# Nanobody design against a LytR/AlgR family regulator

The target was a LytR/AlgR family transcriptional regulator from Eubacteriales, possibly just one domain of the protein.

Target sequence: MKLICREGDVNLTKDNFVYAESELHYVSIWVLENDALQKYSLRITLDGLEKQITVSDIWRIHKSFLVNATYVKAIRRYGVNLTTGNILSVSRAKYNAIQQKYTEYNRKICK

Starting nanobody (VHH): QVQLQESGGGLVQPGGSLRLSCAASGTLSSIVKIGWYRQAPGKERELVASIIASKFPNYAESVEGRFTISRDNVKNTLYLQMNSLKPEDTAMYYCRDDNDGSWGQGTQVTVSS

Backbone model:
Amino acid sequence: MKLICREGDVNLTKDNFVYAESELHYVSIWVLENDALQKYSLRITLDGLEKQITVSDIWRIHKSFLVNATYVKAIRRYGVNLTTGNILSVSRAKYNAIQQKYTEYNRKICK
Amino acid sequence: QVQLQESGGGLVQPGGSLRLSCAASGTLSSIVKIGWYRQAPGKERELVASIIASKFPNYAESVEGRFTISRDNVKNTLYLQMNSLKPEDTAMYYCRDDNDGSWGQGTQVTVSS
Repeated sequence: MKLICREGDVNLTKDNFVYAESELHYVSIWVLENDALQKYSLRITLDGLEKQITVSDIWRIHKSFLVNATYVKAIRRYGVNLTTGNILSVSRAKYNAIQQKYTEYNRKICK
Repeated sequence: QVQLQESGGGLVQPGGSLRLSCAASGTLSSIVKIGWYRQAPGKERELVASIIASKFPNYAESVEGRFTISRDNVKNTLYLQMNSLKPEDTAMYYCRDDNDGSWGQGTQVTVSS
């Protein structure tokens, strides 16, 4: 999936997309490149990005965050910890549903 | 598809150490996320440790601080160093390519006095 961003073009895959964050007029997309996170910005809504992403394990954890389940380390009441070290806010209303998604994701992986 | 083969399991006393190896038949570096899972008798398989690329490990709470996952893309081998082993670590240990869902055959680890 090719995106044209302020920093340049990026090809998103199910493996390199880590998370996206809504900002005032932009969405920041954090991509794993060469063992480091790289930021790409584009003028889109987070809702619009969510509809365009076709990979199956993208979770909307907050009005401001989409996360790839592959990178989730733990679900806590104060936030979702990523394996990359980031901690992202989770909506209070979504916490129980996201915890259930994580449990089911791990069960599917183990089968 | 990449084929995976585990080795290094065995019988060990509590407090002991083992190092598991998982040999990949293809190019390991093409697998972004790979991990170790275990299954005790009568239980579901569970994640033990996974690693994304070569820098971002993740561990189950029960093994954090005792186990270390690493990958060597030159040798096409994934490792699990297991220290301070406990009887509850007794299980069949599998490596898994988390990208395509391929499993190895497993290697038995038994921790008993």

The site spanned loops (Asp15, Asp35, Thr83, Thr84, Lys111), strands (Leu32, Lys73) and helices (Thr70, Tyr71, Ile109, Cys110). The nanobody met it with all three CDRs and framework residues Tyr37 and Trp103. Numbering is sequential along each chain, without an antibody scheme.

Every structure and binding verdict here came from computation, not experiment. Each round made swaps in the nanobody and compared the result with the parent sequence, the best design up to that point.

## 1. Ser54→Lys

Ser54, in CDR2, only grazed target Asp35. Its replacement was predicted to be neutral, and the parent sequence stayed. Lysine made equally marginal contact, so a positive charge near the acid apparently gained nothing without a firm pairing.

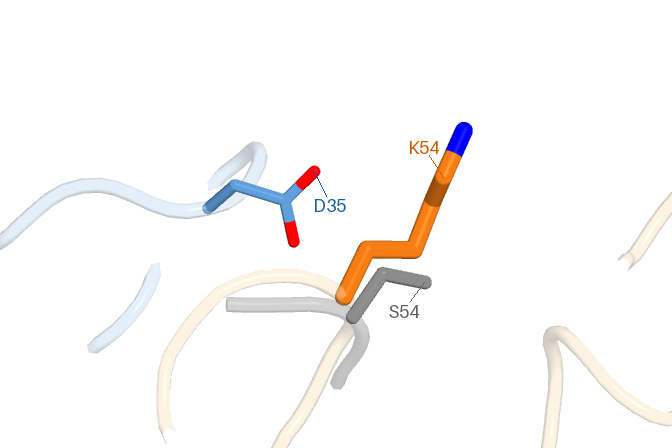
Ser54→Lys beside target Asp35, with the old side chain gray, the new one orange and target residues blue. Here and below, any dashes link polar atoms that lie close in one sampled model; the discussion ignores those that don't recur across predictions.

## 2. Lys55→Tyr

Next along CDR2, Lys55 lay against target Asp35. The tyrosine variant was predicted to bind far more weakly and was dropped. No reliable pose emerged, but exchanging a flexible, positive side chain for a neutral ring may have removed a useful attraction to the aspartate.

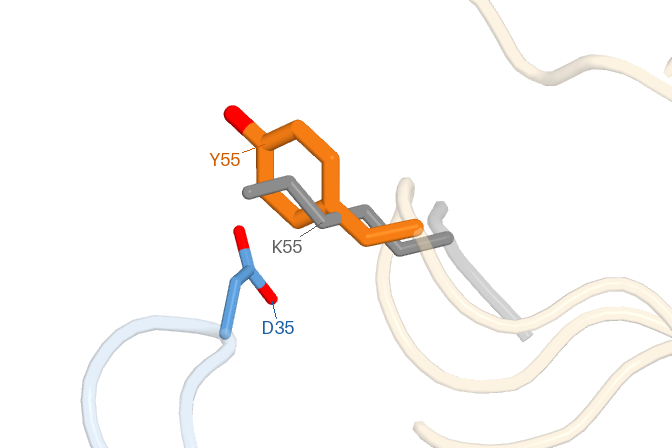
Lys55→Tyr with target Asp35.

## 3. Lys55→Arg/Asn58→Ile/Asn99→Glu

In CDR2, Lys55 contacted target Asp35, while Asn58 rested on Lys73 and Thr83. CDR3's Asn99 brushed target Lys14 and Asp15. Together the swaps were expected to hurt, and none was kept.

The complex could not be modelled confidently. Arginine preserved the charge at 55, but isoleucine removed a polar group and glutamate put an acid near Asp15. Any of the three could have been responsible.

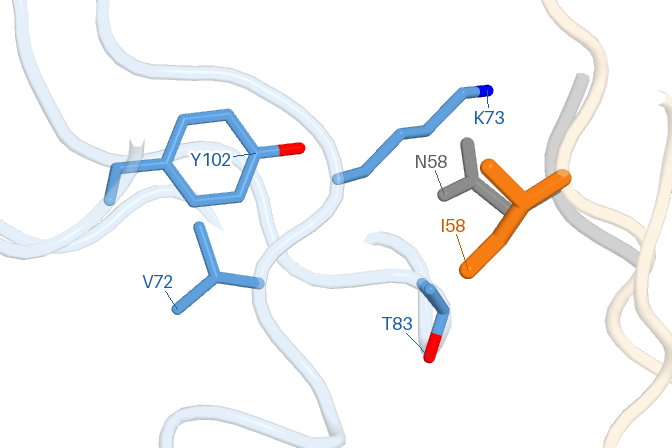
Asn58→Ile among target Val72, Lys73, Thr83 and Tyr102.

## 4. Asp98→Gly

Asp98, in CDR3, sat at the fringe of target Ile109. With glycine there, the nanobody was predicted to bind far more tightly, and it became the parent sequence.

Gly98 had no persistent target contact, so the changes lay elsewhere. Nanobody Lys33 and Asn99 gained hydrogen bonds to target Thr70, and Ala53 settled against Asp35, although Arg96 stopped packing on Ile109. Removing a charge beside a hydrophobic residue may have let the loops seat better.

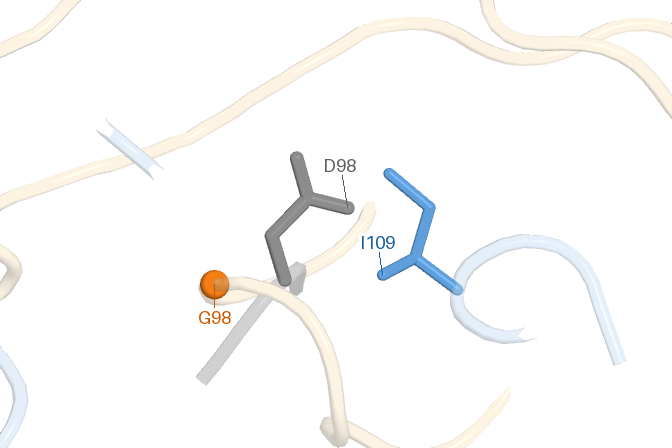
Asp98→Gly near target Ile109.

## 5. Ile52→Arg

CDR2's Ile52 packed against the target's Tyr71. Arginine was predicted to be strongly deleterious and was discarded. It yielded no dependable pose; a long, charged side chain probably fitted poorly where a compact hydrocarbon had met the aromatic ring.

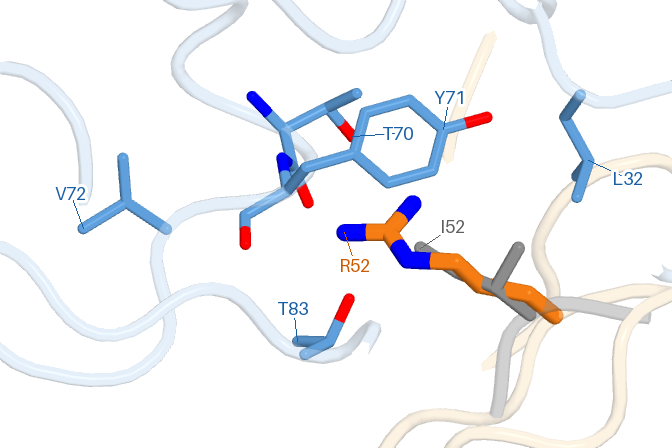
Ile52→Arg superposed on the parent pose, with target Leu32, Thr70, Tyr71, Val72 and Thr83.

## 6. Lys55→Pro

Lys55 still leaned on target Asp35. Proline was expected to hurt badly, so lysine remained. The binding mode became uncertain. Besides losing the charge, proline restricts the backbone and could have distorted CDR2.

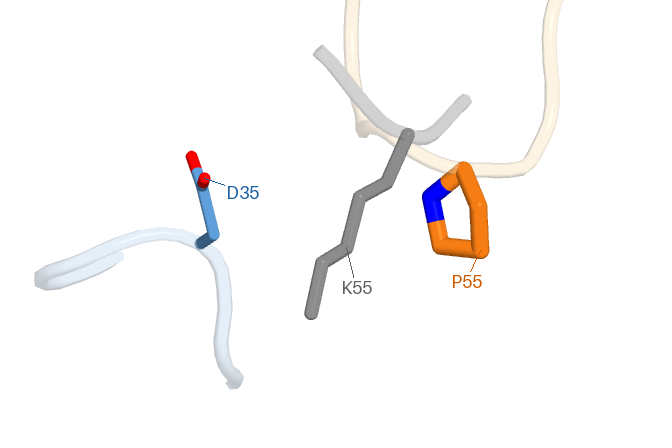
Lys55→Pro superposed on the parent pose beside target Asp35.

## 7. Asn58→Trp/Arg96→Tyr/Asp100→Gln

Asn58 contacted target Lys73 and Thr83. In CDR3, Arg96 hydrogen-bonded to the backbone of target Ile109 and Lys111, and Asp100 skimmed Lys14. This combination was predicted to bind much more weakly and was set aside.

No convincing complex was obtained. Crowding at 58 and loss of the arginine's hydrogen bonds were both plausible causes, but the swaps could not be separated.

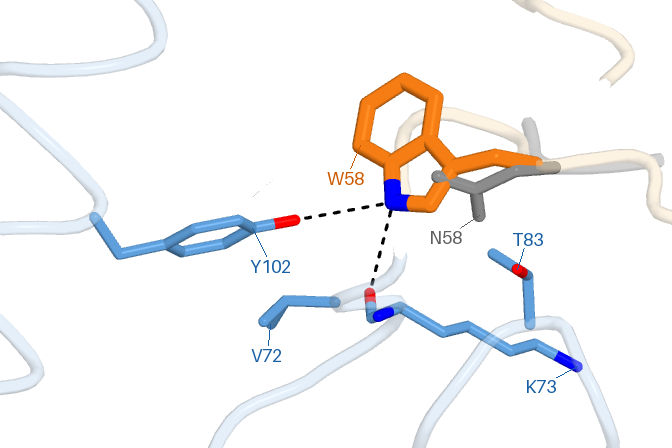
Asn58→Trp with target Val72, Lys73, Thr83 and Tyr102.

## 8. Val32→His

Val32, in CDR1, rested on target Asp15. Histidine was predicted to be beneficial and entered the parent sequence.

It kept that packing and added hydrogen bonds to the Asp15 backbone and to target Tyr71, which valine's side chain cannot make. A polar ring seemed to suit this polar spot. Elsewhere, nanobody Phe56 picked up contacts with Leu32 and Asp35, while Lys33 lost its bond to the Thr70 backbone and Ala53 eased off Asp35.

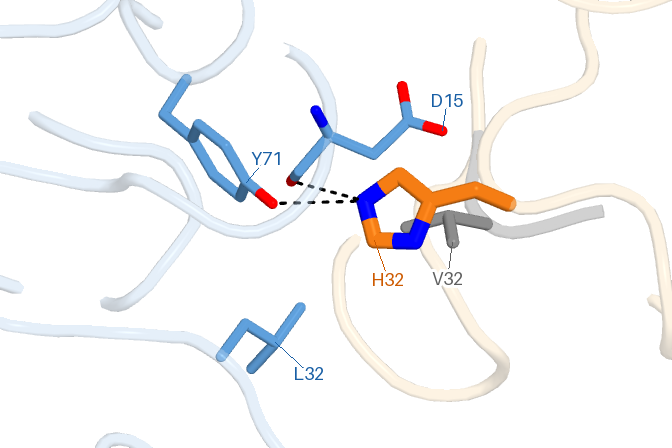
Val32→His near target Asp15, Leu32 and Tyr71.

## 9. Pro57→Gln

Pro57, in CDR2, had only a glancing contact with target Thr83. Predicted binding was essentially unchanged with glutamine, and the swap was not adopted. Gln57 made no lasting target contact, suggesting a peripheral position. Nanobody Ser54 and Lys55 gained hydrogen bonds with Asp35, to no evident net benefit.

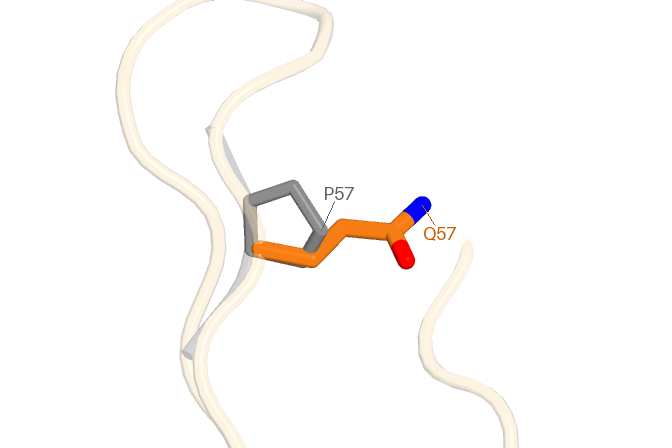
Close-up of Pro57→Gln, with no target residue near enough to draw.

## 10. Ala53→Gly/Gly98→Ile/Asn99→Ser

Ala53, in CDR2, lightly touched target Asp35, and Gly98 had no regular partner. Asn99 hydrogen-bonded to target Tyr105 and packed on Ile109. The triple variant was predicted to bind more tightly, and all three swaps were carried forward.

Ser99 took new partners, bonding to target Lys14 through its own backbone and also to Asp15. Gly53 and Ile98 only brushed Asp35 and Ile109, respectively. Nanobody Lys33 regained the Thr70 backbone, and Tyr37 packed on Ile109 and bonded to its backbone. Framework Arg45 and Trp103 lost backbone bonds to target Cys110 and Lys111.

A small hydroxyl side chain may have suited Asp15, though no swap could be credited alone. The tolerance of isoleucine suggested that round 4 owed more to removing aspartate than to glycine's flexibility.

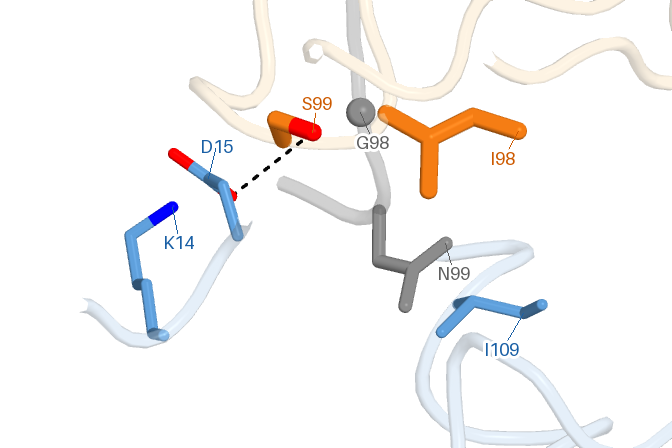
Asn99→Ser and Gly98→Ile in superposed binders, with target Lys14, Asp15 and Ile109.

## 11. His32→Lys/Lys55→Tyr/Arg96→Gln

His32 packed on target Asp15, Lys55 on Asp35, and Arg96 bonded to the backbone of Ile109 and Lys111. Changing all three was predicted to be highly deleterious, and the parent sequence stood. No trustworthy pose was found. Three separate contact points had been altered at once, leaving each one's share unknown.

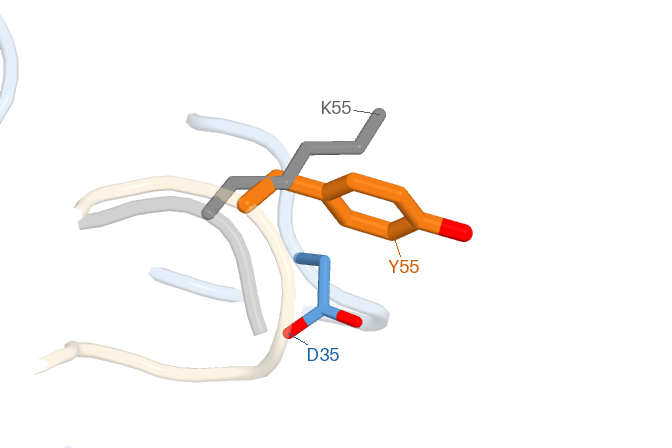
Lys55→Tyr next to target Asp35.

## 12. Phe56→Glu

Phe56, in CDR2, nestled among target Leu32, Asp35, Thr83 and Thr84. Far weaker binding was predicted for glutamate, which was rejected. The variant lacked a well-defined pose. It probably suffered both from losing the ring's broad packing surface and from bringing a negative charge toward Asp35.

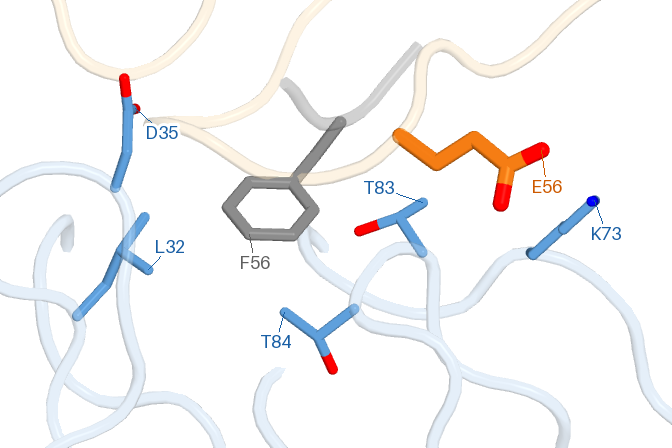
Phe56→Glu superposed on the parent pose, with target Leu32, Asp35, Lys73, Thr83 and Thr84.

## 13. Ile52→Leu/Phe56→Trp/Asn58→Tyr

Within CDR2, Ile52 met target Tyr71, Phe56 touched Leu32, Asp35, Thr83 and Thr84, and Asn58 lay on Lys73 and Thr83. These swaps were expected to hurt substantially and were not retained.

Leu52 reached Leu32 as well as Tyr71, and Trp56 kept the same partners, but Tyr58 no longer held onto the target. Nanobody Lys55 gained a bond to the Asp35 backbone, while Tyr37 lost its packing on Ile109. Extra bulk may have shifted the fit, although no single culprit was isolated.

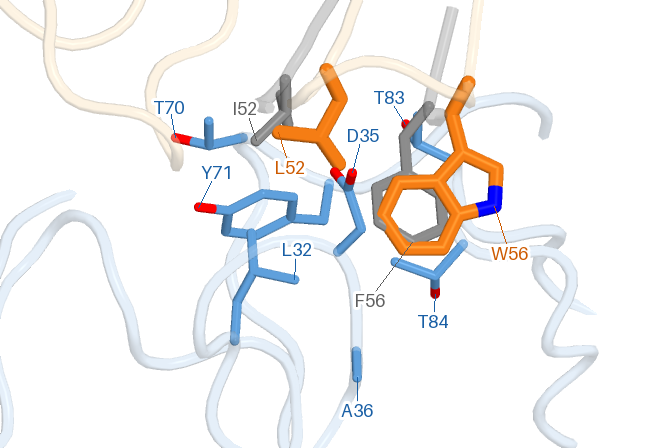
Phe56→Trp and Ile52→Leu with target Leu32, Asp35, Ala36, Thr70, Tyr71, Thr83 and Thr84.

## 14. Ile31→Thr

CDR1's Ile31 lay against target Asp15 and Asn16. Threonine was predicted to be neutral, so isoleucine stayed. Both contacts survived, suggesting that either branched side chain could cover this polar edge.

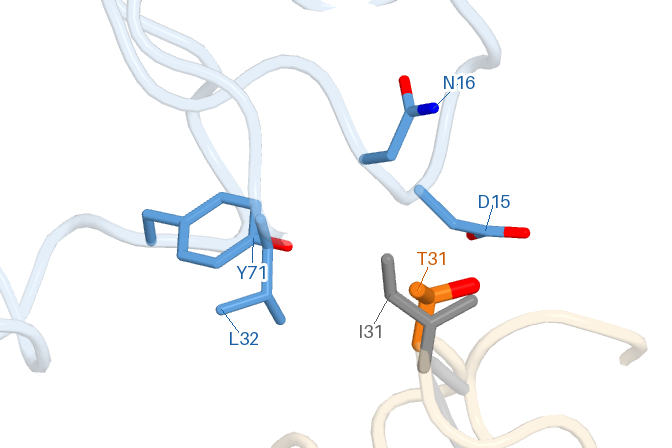
Ile31→Thr near target Asp15, Asn16, Leu32 and Tyr71.

## 15. Arg96→Trp

Arg96 donated hydrogen bonds to the target backbone at Ile109 and Lys111. With tryptophan, the design was predicted to bind much more weakly and went no further.

The ring packed on Ile109 and Cys110, but those bonds disappeared, as did nanobody Tyr37's bond and packing with Ile109. The end of the target chain appeared to need arginine's reach and hydrogen-bond donors more than added hydrophobic surface.

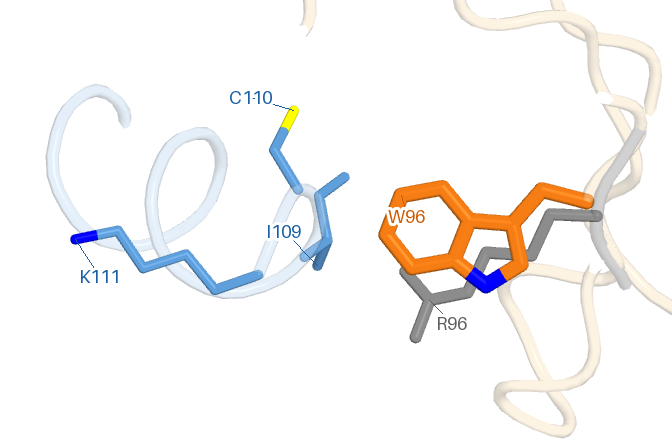
Arg96→Trp against target Ile109, Cys110 and Lys111.

## 16. Lys55→Tyr

This swap returned alone in the updated parent sequence, where Lys55 still met target Asp35. It was predicted to be deleterious, though less severely than in round 2, and was not kept. Tyrosine did pack on Asp35 here, implying that contact alone could not replace lysine's charge or flexibility.

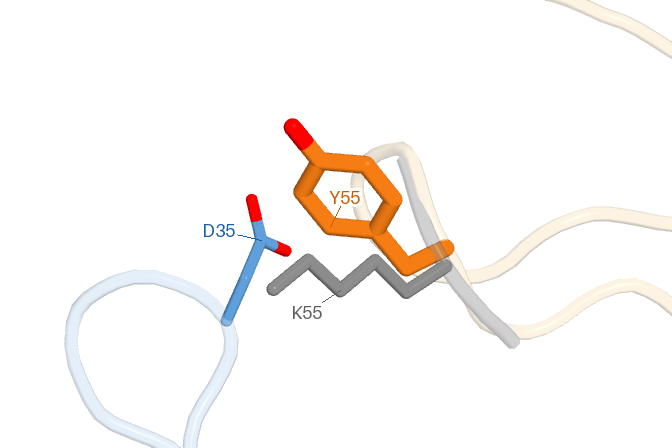
Lys55→Tyr alongside target Asp35.

## 17. Ser54→His

Ser54 by now hydrogen-bonded to target Asp35 through both its backbone and its side chain. Histidine was expected to hurt, and serine was retained. Only the backbone bond survived. Losing the hydroxyl's bond likely explained why a swap mattered here but not in round 1, when serine had scarcely reached Asp35.

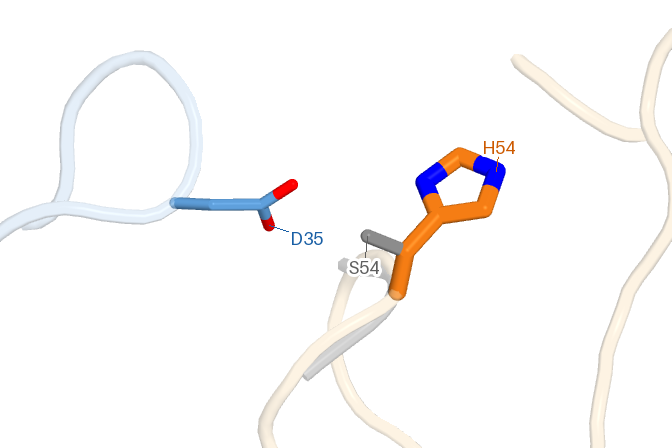
Ser54→His with target Asp35.

## The best design and what the target wants

The round 10 design finished best. It differed from the start by Val32→His/Ala53→Gly/Asp98→Ile/Asn99→Ser, had a confidently modelled interface and was predicted to bind far more tightly.

Final sequence: QVQLQESGGGLVQPGGSLRLSCAASGTLSSIHKIGWYRQAPGKERELVASIIGSKFPNYAESVEGRFTISRDNVKNTLYLQMNSLKPEDTAMYYCRDISDGSWGQGTQVTVSS

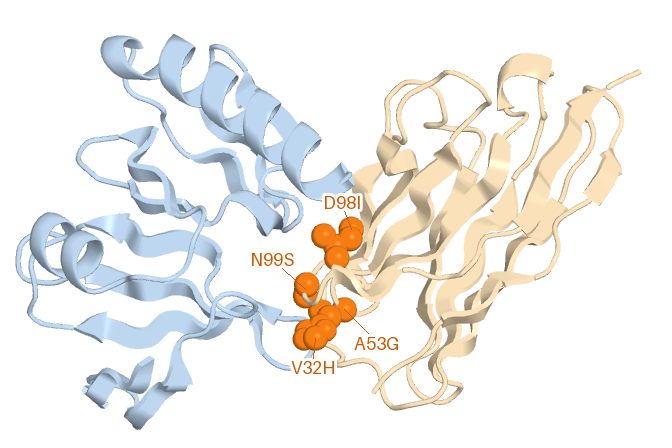
The final complex, with the target pale blue, the nanobody pale orange and side chains differing from the start as orange spheres.

The predictions favored a CDR2 with compact, hydrophobic Ile52 on target Tyr71 and aromatic Phe56 among Leu32, Thr83 and Thr84. Target Asp35 was best served by Ser54's hydroxyl and positively charged Lys55. Asn58 remained on target Lys73 and Thr83, though its replacements were tested only in combinations.

Around target Asp15, the models preferred polar partners: His32 and, with less direct evidence, Ser99. Nanobody Lys33 bonded to the Thr70 backbone, while Arg96 and Tyr37 supplied hydrogen bonds to the backbone near the target's C-terminus. Position 98 did best uncharged, and positions 31 and 57 each tolerated a polar swap.

The computed results argued against arginine at 52, an acid at 56 or 98, tyrosine or proline at 55, and rings that displaced the side-chain hydrogen bonds of Ser54 or Arg96.